# Reading an interface: a minibinder for Bacillus Prp

Target, the ribosomal processing cysteine protease Prp from Bacillus: MISISILHNNLDHINGFIVDGHANYSSYGEDIVCASVSTITIGTVNAIERFCQVKMQTEVRDGYLKAIIPIDRNDKKGFSKSGHDIQLLLQSMAYTLRDLEKTYAKHIRITTKNI

Starting binder, 73 residues: DEKAISILARIASIMQMARFAARKGQIDESLYNYYVKKLKELKRLAGDDNKDVRKAGKDAVKDLEQILKEAQQ

Structure prediction before any mutation:
């Protein structure tokens, strides 16, 4: 079972995510799902960095990835094109993960958490 | 050959995260030791009977050895 938390801020924008998986995968479905989730999440972090010039704050551990958008409370550029593009990429990621969950419901659990 | 596909997916998952952690400079002692264990698994797969698994295992071993060497500074 791969656990995915989509982290929302108080404006209902996606601020980041947590992926936490099982250490011991023993089925073909789990190996394929794990690779797919890693591609979608890591790919989104990399795309945000490349196209929006924003480095998400990341934490990597055994079977665990957390990524969050850095908070800049004094940056009025939050309503800039870059901020819009970041939300689009994160929304695309969340949509894709939920679509994957529909196919592999036995292996993926997605929750939304407010921060 | 569903078993080979599953093994290839596992190799890809290991290496996607290892490369990401390396690029972020986030391979601490605990994660280093985890990937040392994964290197043993990849070395076994580099000798697998399936030619696609064997090639993927050999390529992964080469990449992961370099990642771990650089993580030691």
């Amino acid at each position: 079972m791969i656990s995915i938390s989509i982290l929302h801020n108080n404006l209902d924008h996606i601020n980041g995510f947590i992926v936490d998986g099982h250490a011991n995968y023993s089925s073909y479905g789990e190996d394929i799902v794990c690779a797919s989730v890693s591609t979608i999440t890591i790919g989104t972090v990399n795309a945000i960095e490349r196209f929006c010039q924003v480095k998400m704050q990341t934490e990597v551990r055994d079977g665990y990835l957390k990524a969050i958008i850095p908070i800049d409370r004094n940056d009025k550029k939050g309503f800039s094109k870059s901020g819009h593009d970041i939300q689009l990429l994160l929304q695309s990621m969340a949509y894709t993960l939920r679509d994957l969950e529909k196919t592999y419901a036995k292996h993926i659990r997605i929750t939304t958490k407010n921060i | 050959d569903e078993k080979a596909i599953s093994i290839l997916a596992r190799i890809a998952s290991i290496m996607q995260m290892a490369r990401f952690a390396a690029r972020k400079g986030q391979i601490d002692e605990s994660l280093y030791n985890y990937y040392v264990k994964k290197l043993k698994e990849l070395k076994r797969l580099a000798g697998d009977d399936n030619k696609d698994v064997r090639k993927a295992g050999k390529d992964a071993v080469k990449d992961l050895e370099q990642i771990l060497k650089e993580a030691q500074q």

The binder's first helix lies along the target, from Y28, D31 and I32, past a hydrophobic patch of I42, V45, V60 and L65, to N46 and E49. The following loop meets target T58, and the second helix reaches target V60, R61 and D62.

All structures and outcomes here are computed predictions, not measurements. Each candidate makes swaps in the parent, the best binder so far, and is compared with it.

## 1. F20→Q and L31→I

Binder F20, in the first helix, rests against the target's hydrophobic patch and T58. Binder L31, in the second, touches target V60 and R61. Predicted binding with these swaps worsens sharply. No reliable placement emerges. A polar amide plausibly suits the patch poorly, though either swap could be responsible.

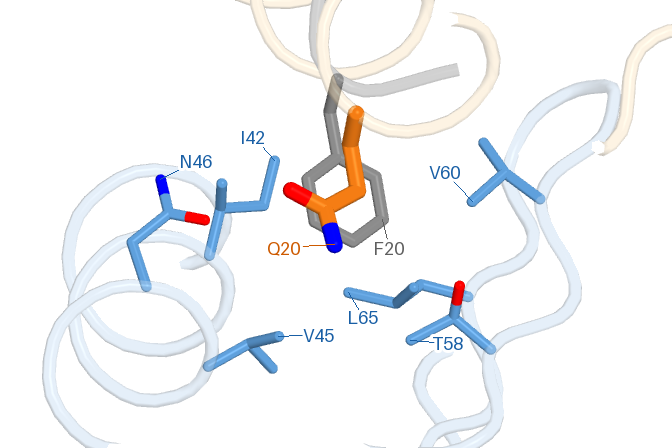
F20→Q near target I42, V45, V60 and L65, with the old side chain gray, the new one orange and target residues blue. Only one of the repeated predictions is pictured each time, with dashes for its possible hydrogen bonds; the text goes by what most predictions agree on, which may be fewer bonds.

## 2. F20→L, K24→Y and K37→E

Binder F20 covers the patch, K24 forms a salt bridge with target E49, and K37 has no lasting contact. For predicted binding, the combination is strongly detrimental. The binder's position becomes uncertain. Tyrosine cannot keep the salt bridge, which is one possible cause.

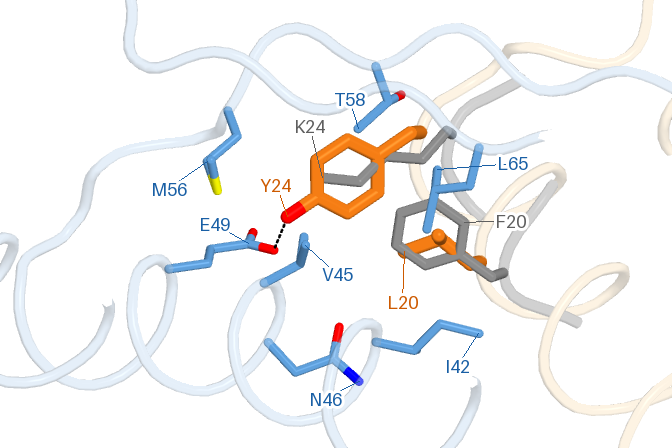
F20→L and K24→Y near target I42, E49, M56 and L65.

## 3. Q26→S

In the binder's loop, Q26 hydrogen-bonds to target T58, including its backbone. With serine, the binder is predicted to hold the target more loosely. S26 only grazes target V60 and is probably too short to reach T58.

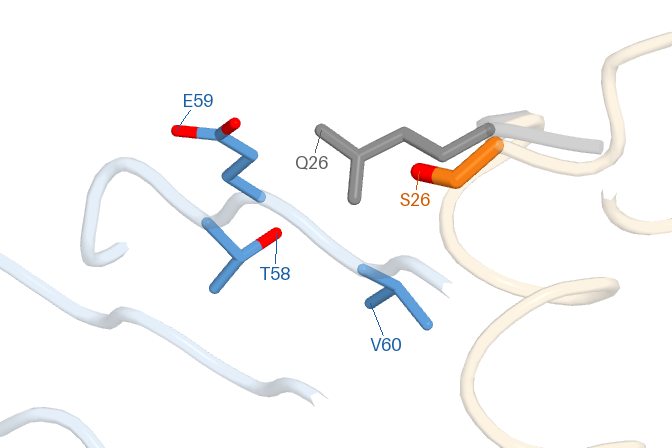
Q26→S beside target T58, E59 and V60.

## 4. A9→G and L31→Q

Binder A9 sits against target D31 and I32, and binder L31 against V60 and R61. With these swaps installed, we expect a far inferior binder. The complex is not confidently modelled. Both swaps give up nonpolar surface, and glycine may also loosen the helix.

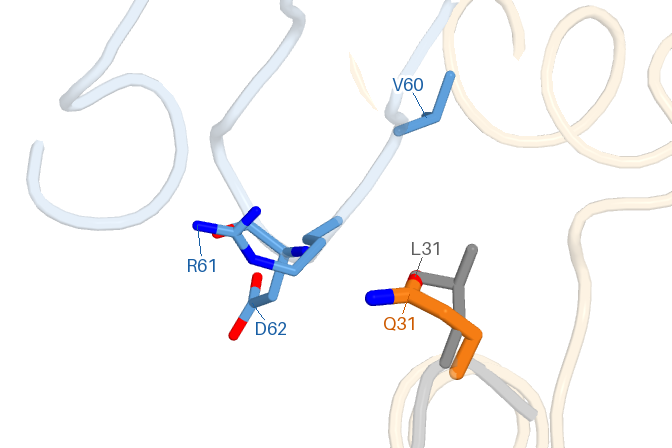
L31→Q beside target V60, R61 and D62.

## 5. Y34→W

Binder Y34, in the second helix, leans on target D62 and hydrogen-bonds to it. Upon this swap, the complex is predicted to form less readily. No dependable pose results, perhaps because the larger ring is hard to accommodate.

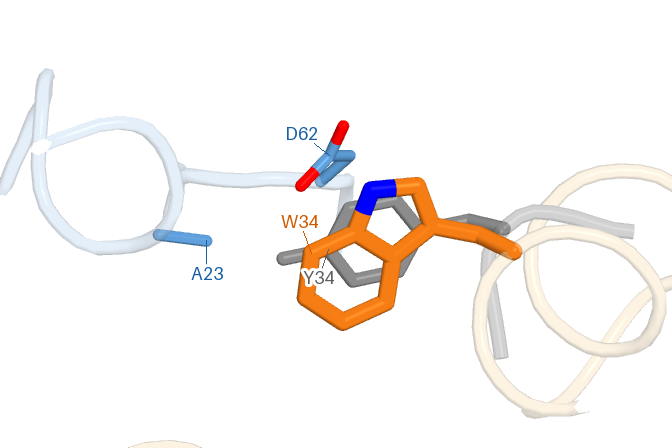
Y34→W near target A23 and D62.

## 6. S6→I

Binder S6 touches target Y28 and D31, hydrogen-bonding to the latter. Modelled binding with isoleucine worsens greatly. The binder finds no convincing placement. Replacing a small hydroxyl with a branched hydrocarbon likely leaves D31 short of a partner.

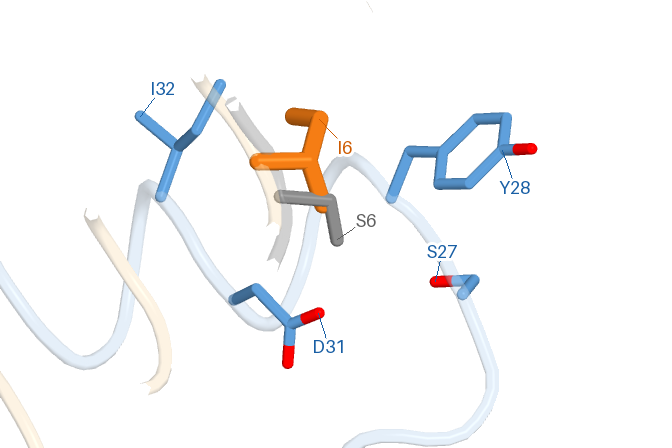
S6→I among target S27, Y28, D31 and I32.

## 7. S13→D and L45→F

Binder S13, midway along the first helix, just brushes target C34 and A35, while binder L45 makes no persistent contact. As far as predicted binding goes, the pair is beneficial and becomes the parent.

D13 hydrogen-bonds to target H22, Y25 and S38 and nestles against Y25, C34 and A35. Binder R10 and I14 now engage target Y25, and Q16 bonds to the backbone of A35, although binder M17 leaves V60 and L65. F45 stays off the interface. A carboxylate among hydrogen-bond donors is an appealing explanation, but neither swap is tested alone.

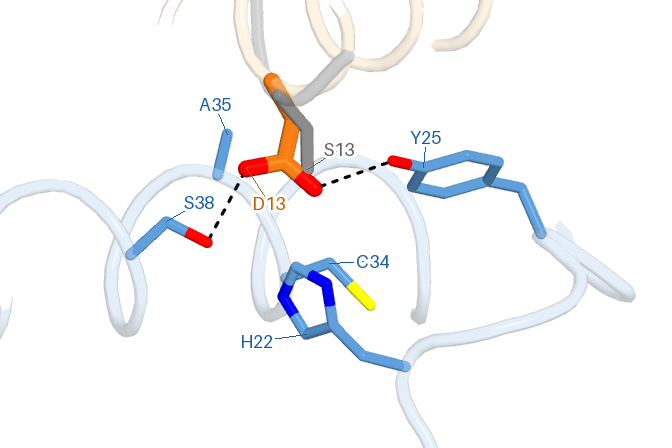
S13→D among target H22, Y25, C34, A35 and S38.

## 8. A12→E

Binder A12, in the first helix, has no regular partner on the target. With glutamate, the binder is predicted to bind more tightly, and the swap is kept. E12 has no regular partner either, so contacts do not explain the gain.

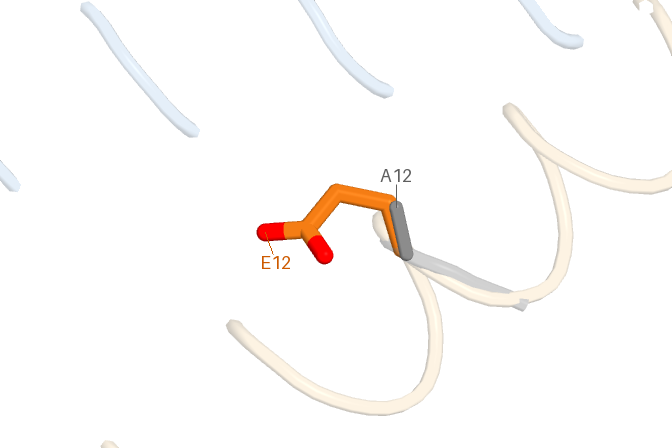
A12→E, with no target residue close enough to draw.

## 9. R10→Y and F20→L

Binder R10 forms a salt bridge with target D31 and lies against Y25, bonding to its backbone. Binder F20 still covers the patch. These swaps give what is predicted to be a much inferior binder.

Y10 retains only a touch on D31, and L20 reaches just I42 and L65. Binder I14 loses target Y25, while M17 regains L65 and K24 bonds to the backbone of M56. Losing arginine's charge and hydrogen bond may be costly, but the swaps are not separated.

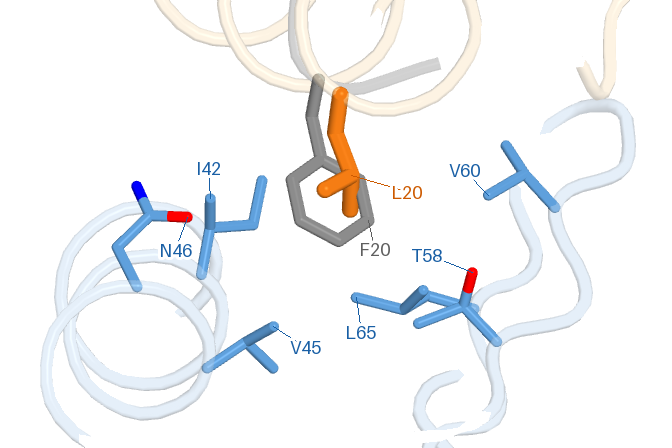
F20→L near target I42, V45, V60 and L65.

## 10. F20→L, Y34→A and E41→L

Binder F20 sits on the patch, Y34 now simply rests on target D62, and E41 has no stable contact. Upon these swaps, the modelled complex forms more readily, and all are carried forward.

L20 contacts target I42, V60 and L65, A34 still touches D62, and L41 remains off the interface. Binder M17 regains target L65, K24 bonds to the M56 backbone and L31 reaches D62, while I14 slips from Y25. Smaller side chains may let the helices settle closer. Since leucine can work at position 20, the accompanying swaps become likelier culprits in candidates 2 and 9.

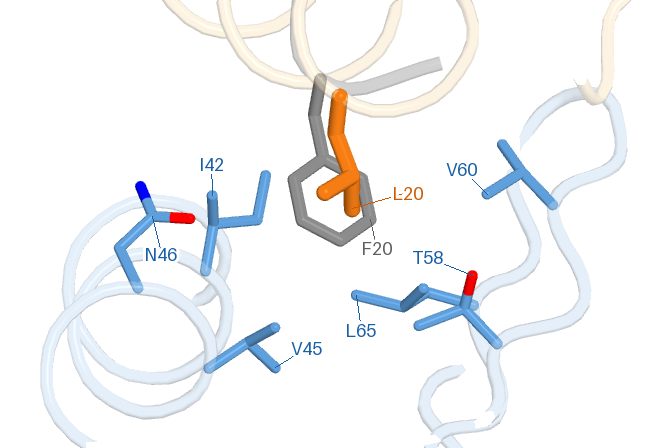
F20→L facing target I42, V45, T58, V60 and L65.

## 11. S6→I

In the new parent, binder S6 still touches target Y28 and hydrogen-bonds to D31. Predicted binding with isoleucine worsens. This time I6 is seen against both residues, but without the hydrogen bond. Results in both backgrounds suggest that added bulk cannot replace that bond.

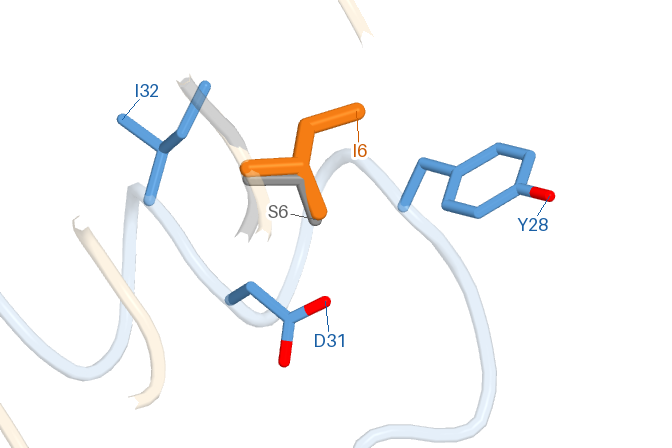
S6→I beside target Y28, D31 and I32.

## 12. I5→A and Q26→M

Binder I5 contacts target I32, and binder Q26 is hydrogen-bonded to T58. For modelled binding, the pair is detrimental. A5 only skims target Y28 and I32, and M26 shifts to V60. Binder D13 also stops resting against target Y25, and M17 leaves I42. Both the lost nonpolar contact and the lost hydrogen bonds could contribute.

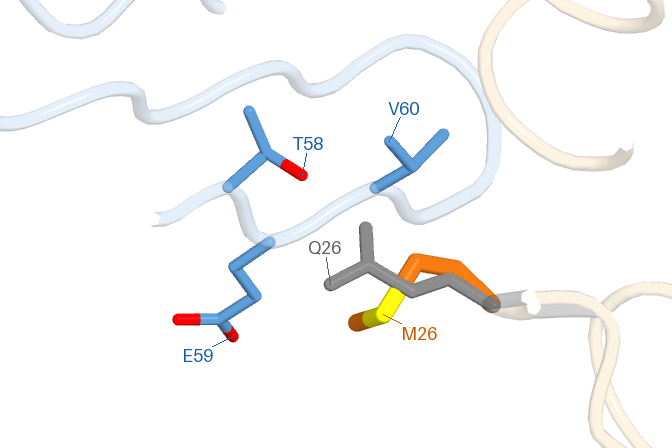
Q26→M beside target T58, E59 and V60.

## 13. A9→R and A21→Y

These binder alanines face the target, A9 at D31 and I32, and A21 at V60. This candidate is predicted to bind far more loosely. No trustworthy arrangement is found. Large side chains probably crowd one or both spots, even though arginine could in principle pair with D31.

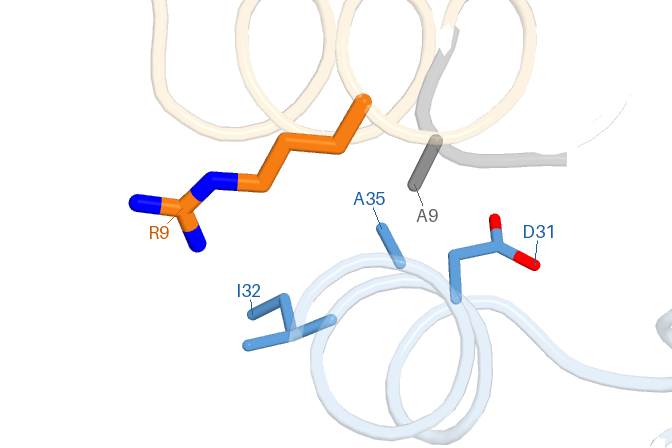
A9→R near target D31, I32 and A35.

## 14. L31→Y

Binder L31 lies against target V60, R61 and D62. With tyrosine installed, the prediction is a far inferior binder. Y31 touches the same residues and binder Q26 gains a bond to the V60 backbone, but binder M17 loses target I42 and L65. The ring may prop the binder away from the patch.

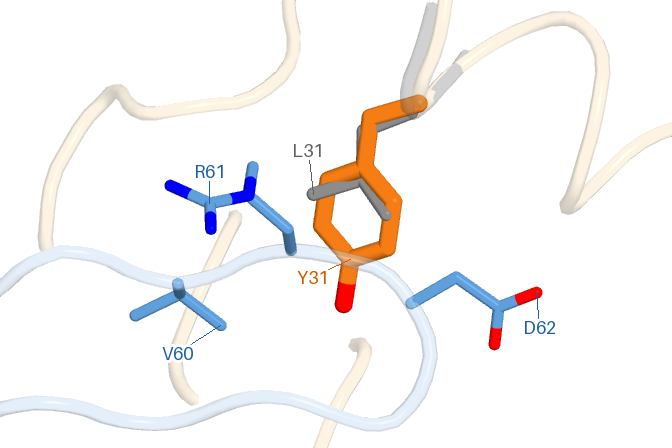
L31→Y beside target V60, R61 and D62.

## 15. K3→N and K38→I

Binder K3 lies along target Y28, and binder K38 forms a salt bridge with D62. Upon these swaps, the complex is expected to form much less readily. Its geometry is left unresolved. Both swaps remove positive charge facing an acidic surface, and the lost salt bridge is a reasonable suspect.

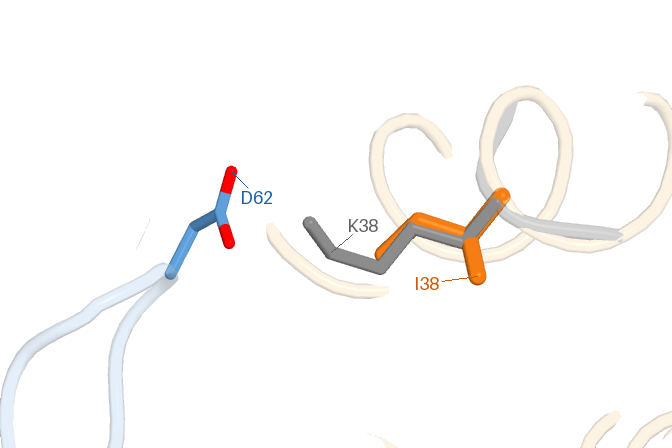
K38→I near target D62, with the variant laid onto the earlier design's pose.

## 16. I14→V

Binder I14 makes only glancing contact with target Y25. Predicted binding with valine holds about level, and the parent stays. V14 is equally marginal, so the missing methylene probably contributes little.

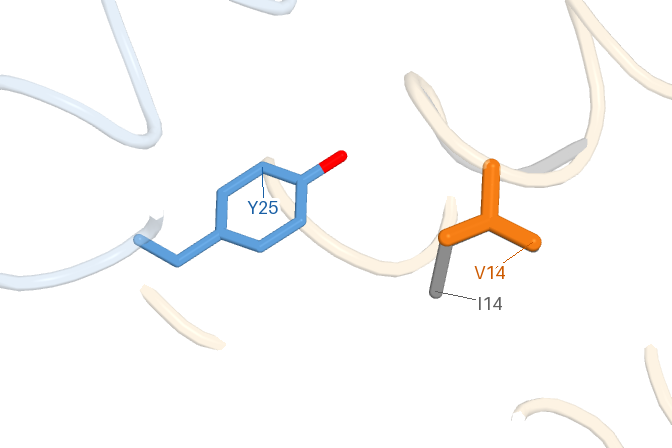
I14→V beside target Y25.

## 17. S6→T, A9→P and R10→H

Binder S6, A9 and R10 surround target D31, with S6 supplying a hydrogen bond and R10 a salt bridge. For predicted binding, these swaps are severely detrimental.

T6 hardly reaches target Y28 and D31, while P9 still touches D31 and I32. H10 contacts Y25 and D31 without the salt bridge or backbone bond, and binder M17 loses I42. The missing polar interactions and proline's strain on the helix may all matter.

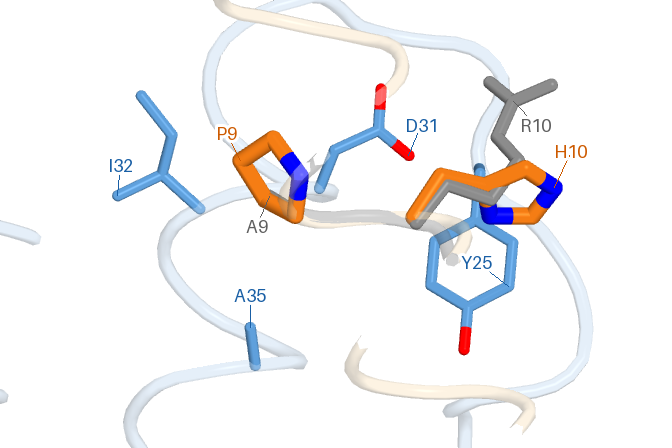
R10→H and A9→P near target Y25, D31, I32 and A35.

## 18. K3→R and Q26→M

Binder K3 contacts target Y28, and binder Q26 bonds to T58. This candidate is computed to bind more loosely. R3 has no consistent contact, and M26 again trades T58 for V60. The methionine is never tested alone, but together with candidate 3 this suggests that the loop benefits from glutamine's reach and amide.

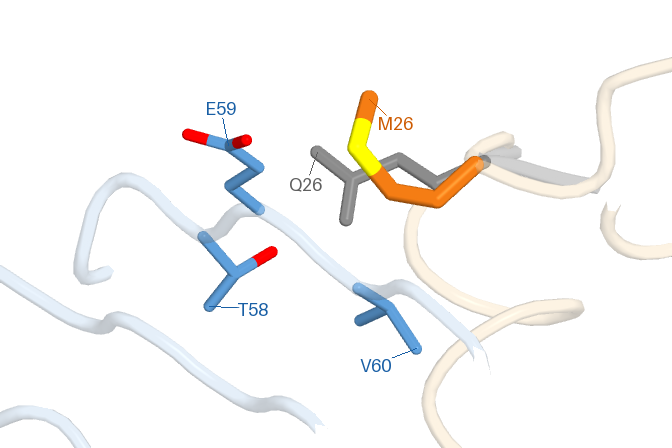
Q26→M near target T58, E59 and V60.

## What the target wants

The best design is candidate 10, carrying A12→E, S13→D, F20→L, Y34→A, E41→L and L45→F. It is predicted to bind far better than the start, with a confidently modelled interface.

Final binder: DEKAISILARIEDIMQMARLAARKGQIDESLYNAYVKKLKLLKRFAGDDNKDVRKAGKDAVKDLEQILKEAQQ

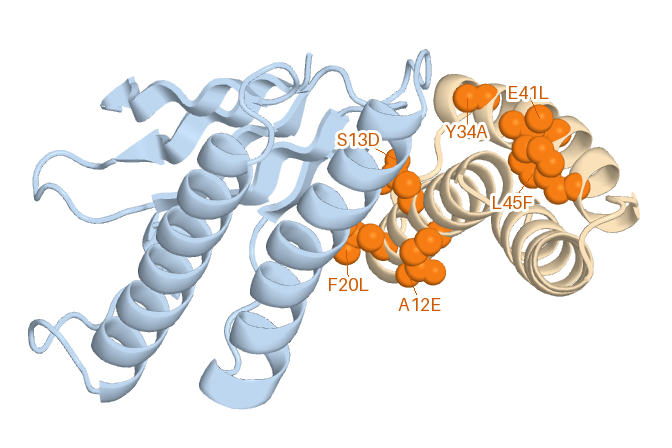
The final complex, with the target pale blue, the binder pale orange and side chains that differ from the start as orange spheres.

The predictions favor polar partners around target D31: serine at binder position 6 and arginine at 10, with a small alanine at 9. Aspartate at 13 appears well matched to target H22, Y25 and S38, with binder Q16 bonding to A35 and T39 nearby.

Across target I42, V60 and L65, they favor moderately sized nonpolar residues, supplied by binder M17, L20, A21 and L31. Around that patch, binder Q26 bonds to target T58, R23 and K24 pair with E49, and K38 pairs with D62. Glutamate at binder position 12 helps for reasons the contacts do not reveal, and position 14 tolerates valine.

The predictions discourage large rings at binder position 31, tryptophan at 34, and swaps that abandon the hydrogen bonds to target D31 or T58. Candidates that remove salt bridges or resize A9 also fare poorly, although those swaps always come with others.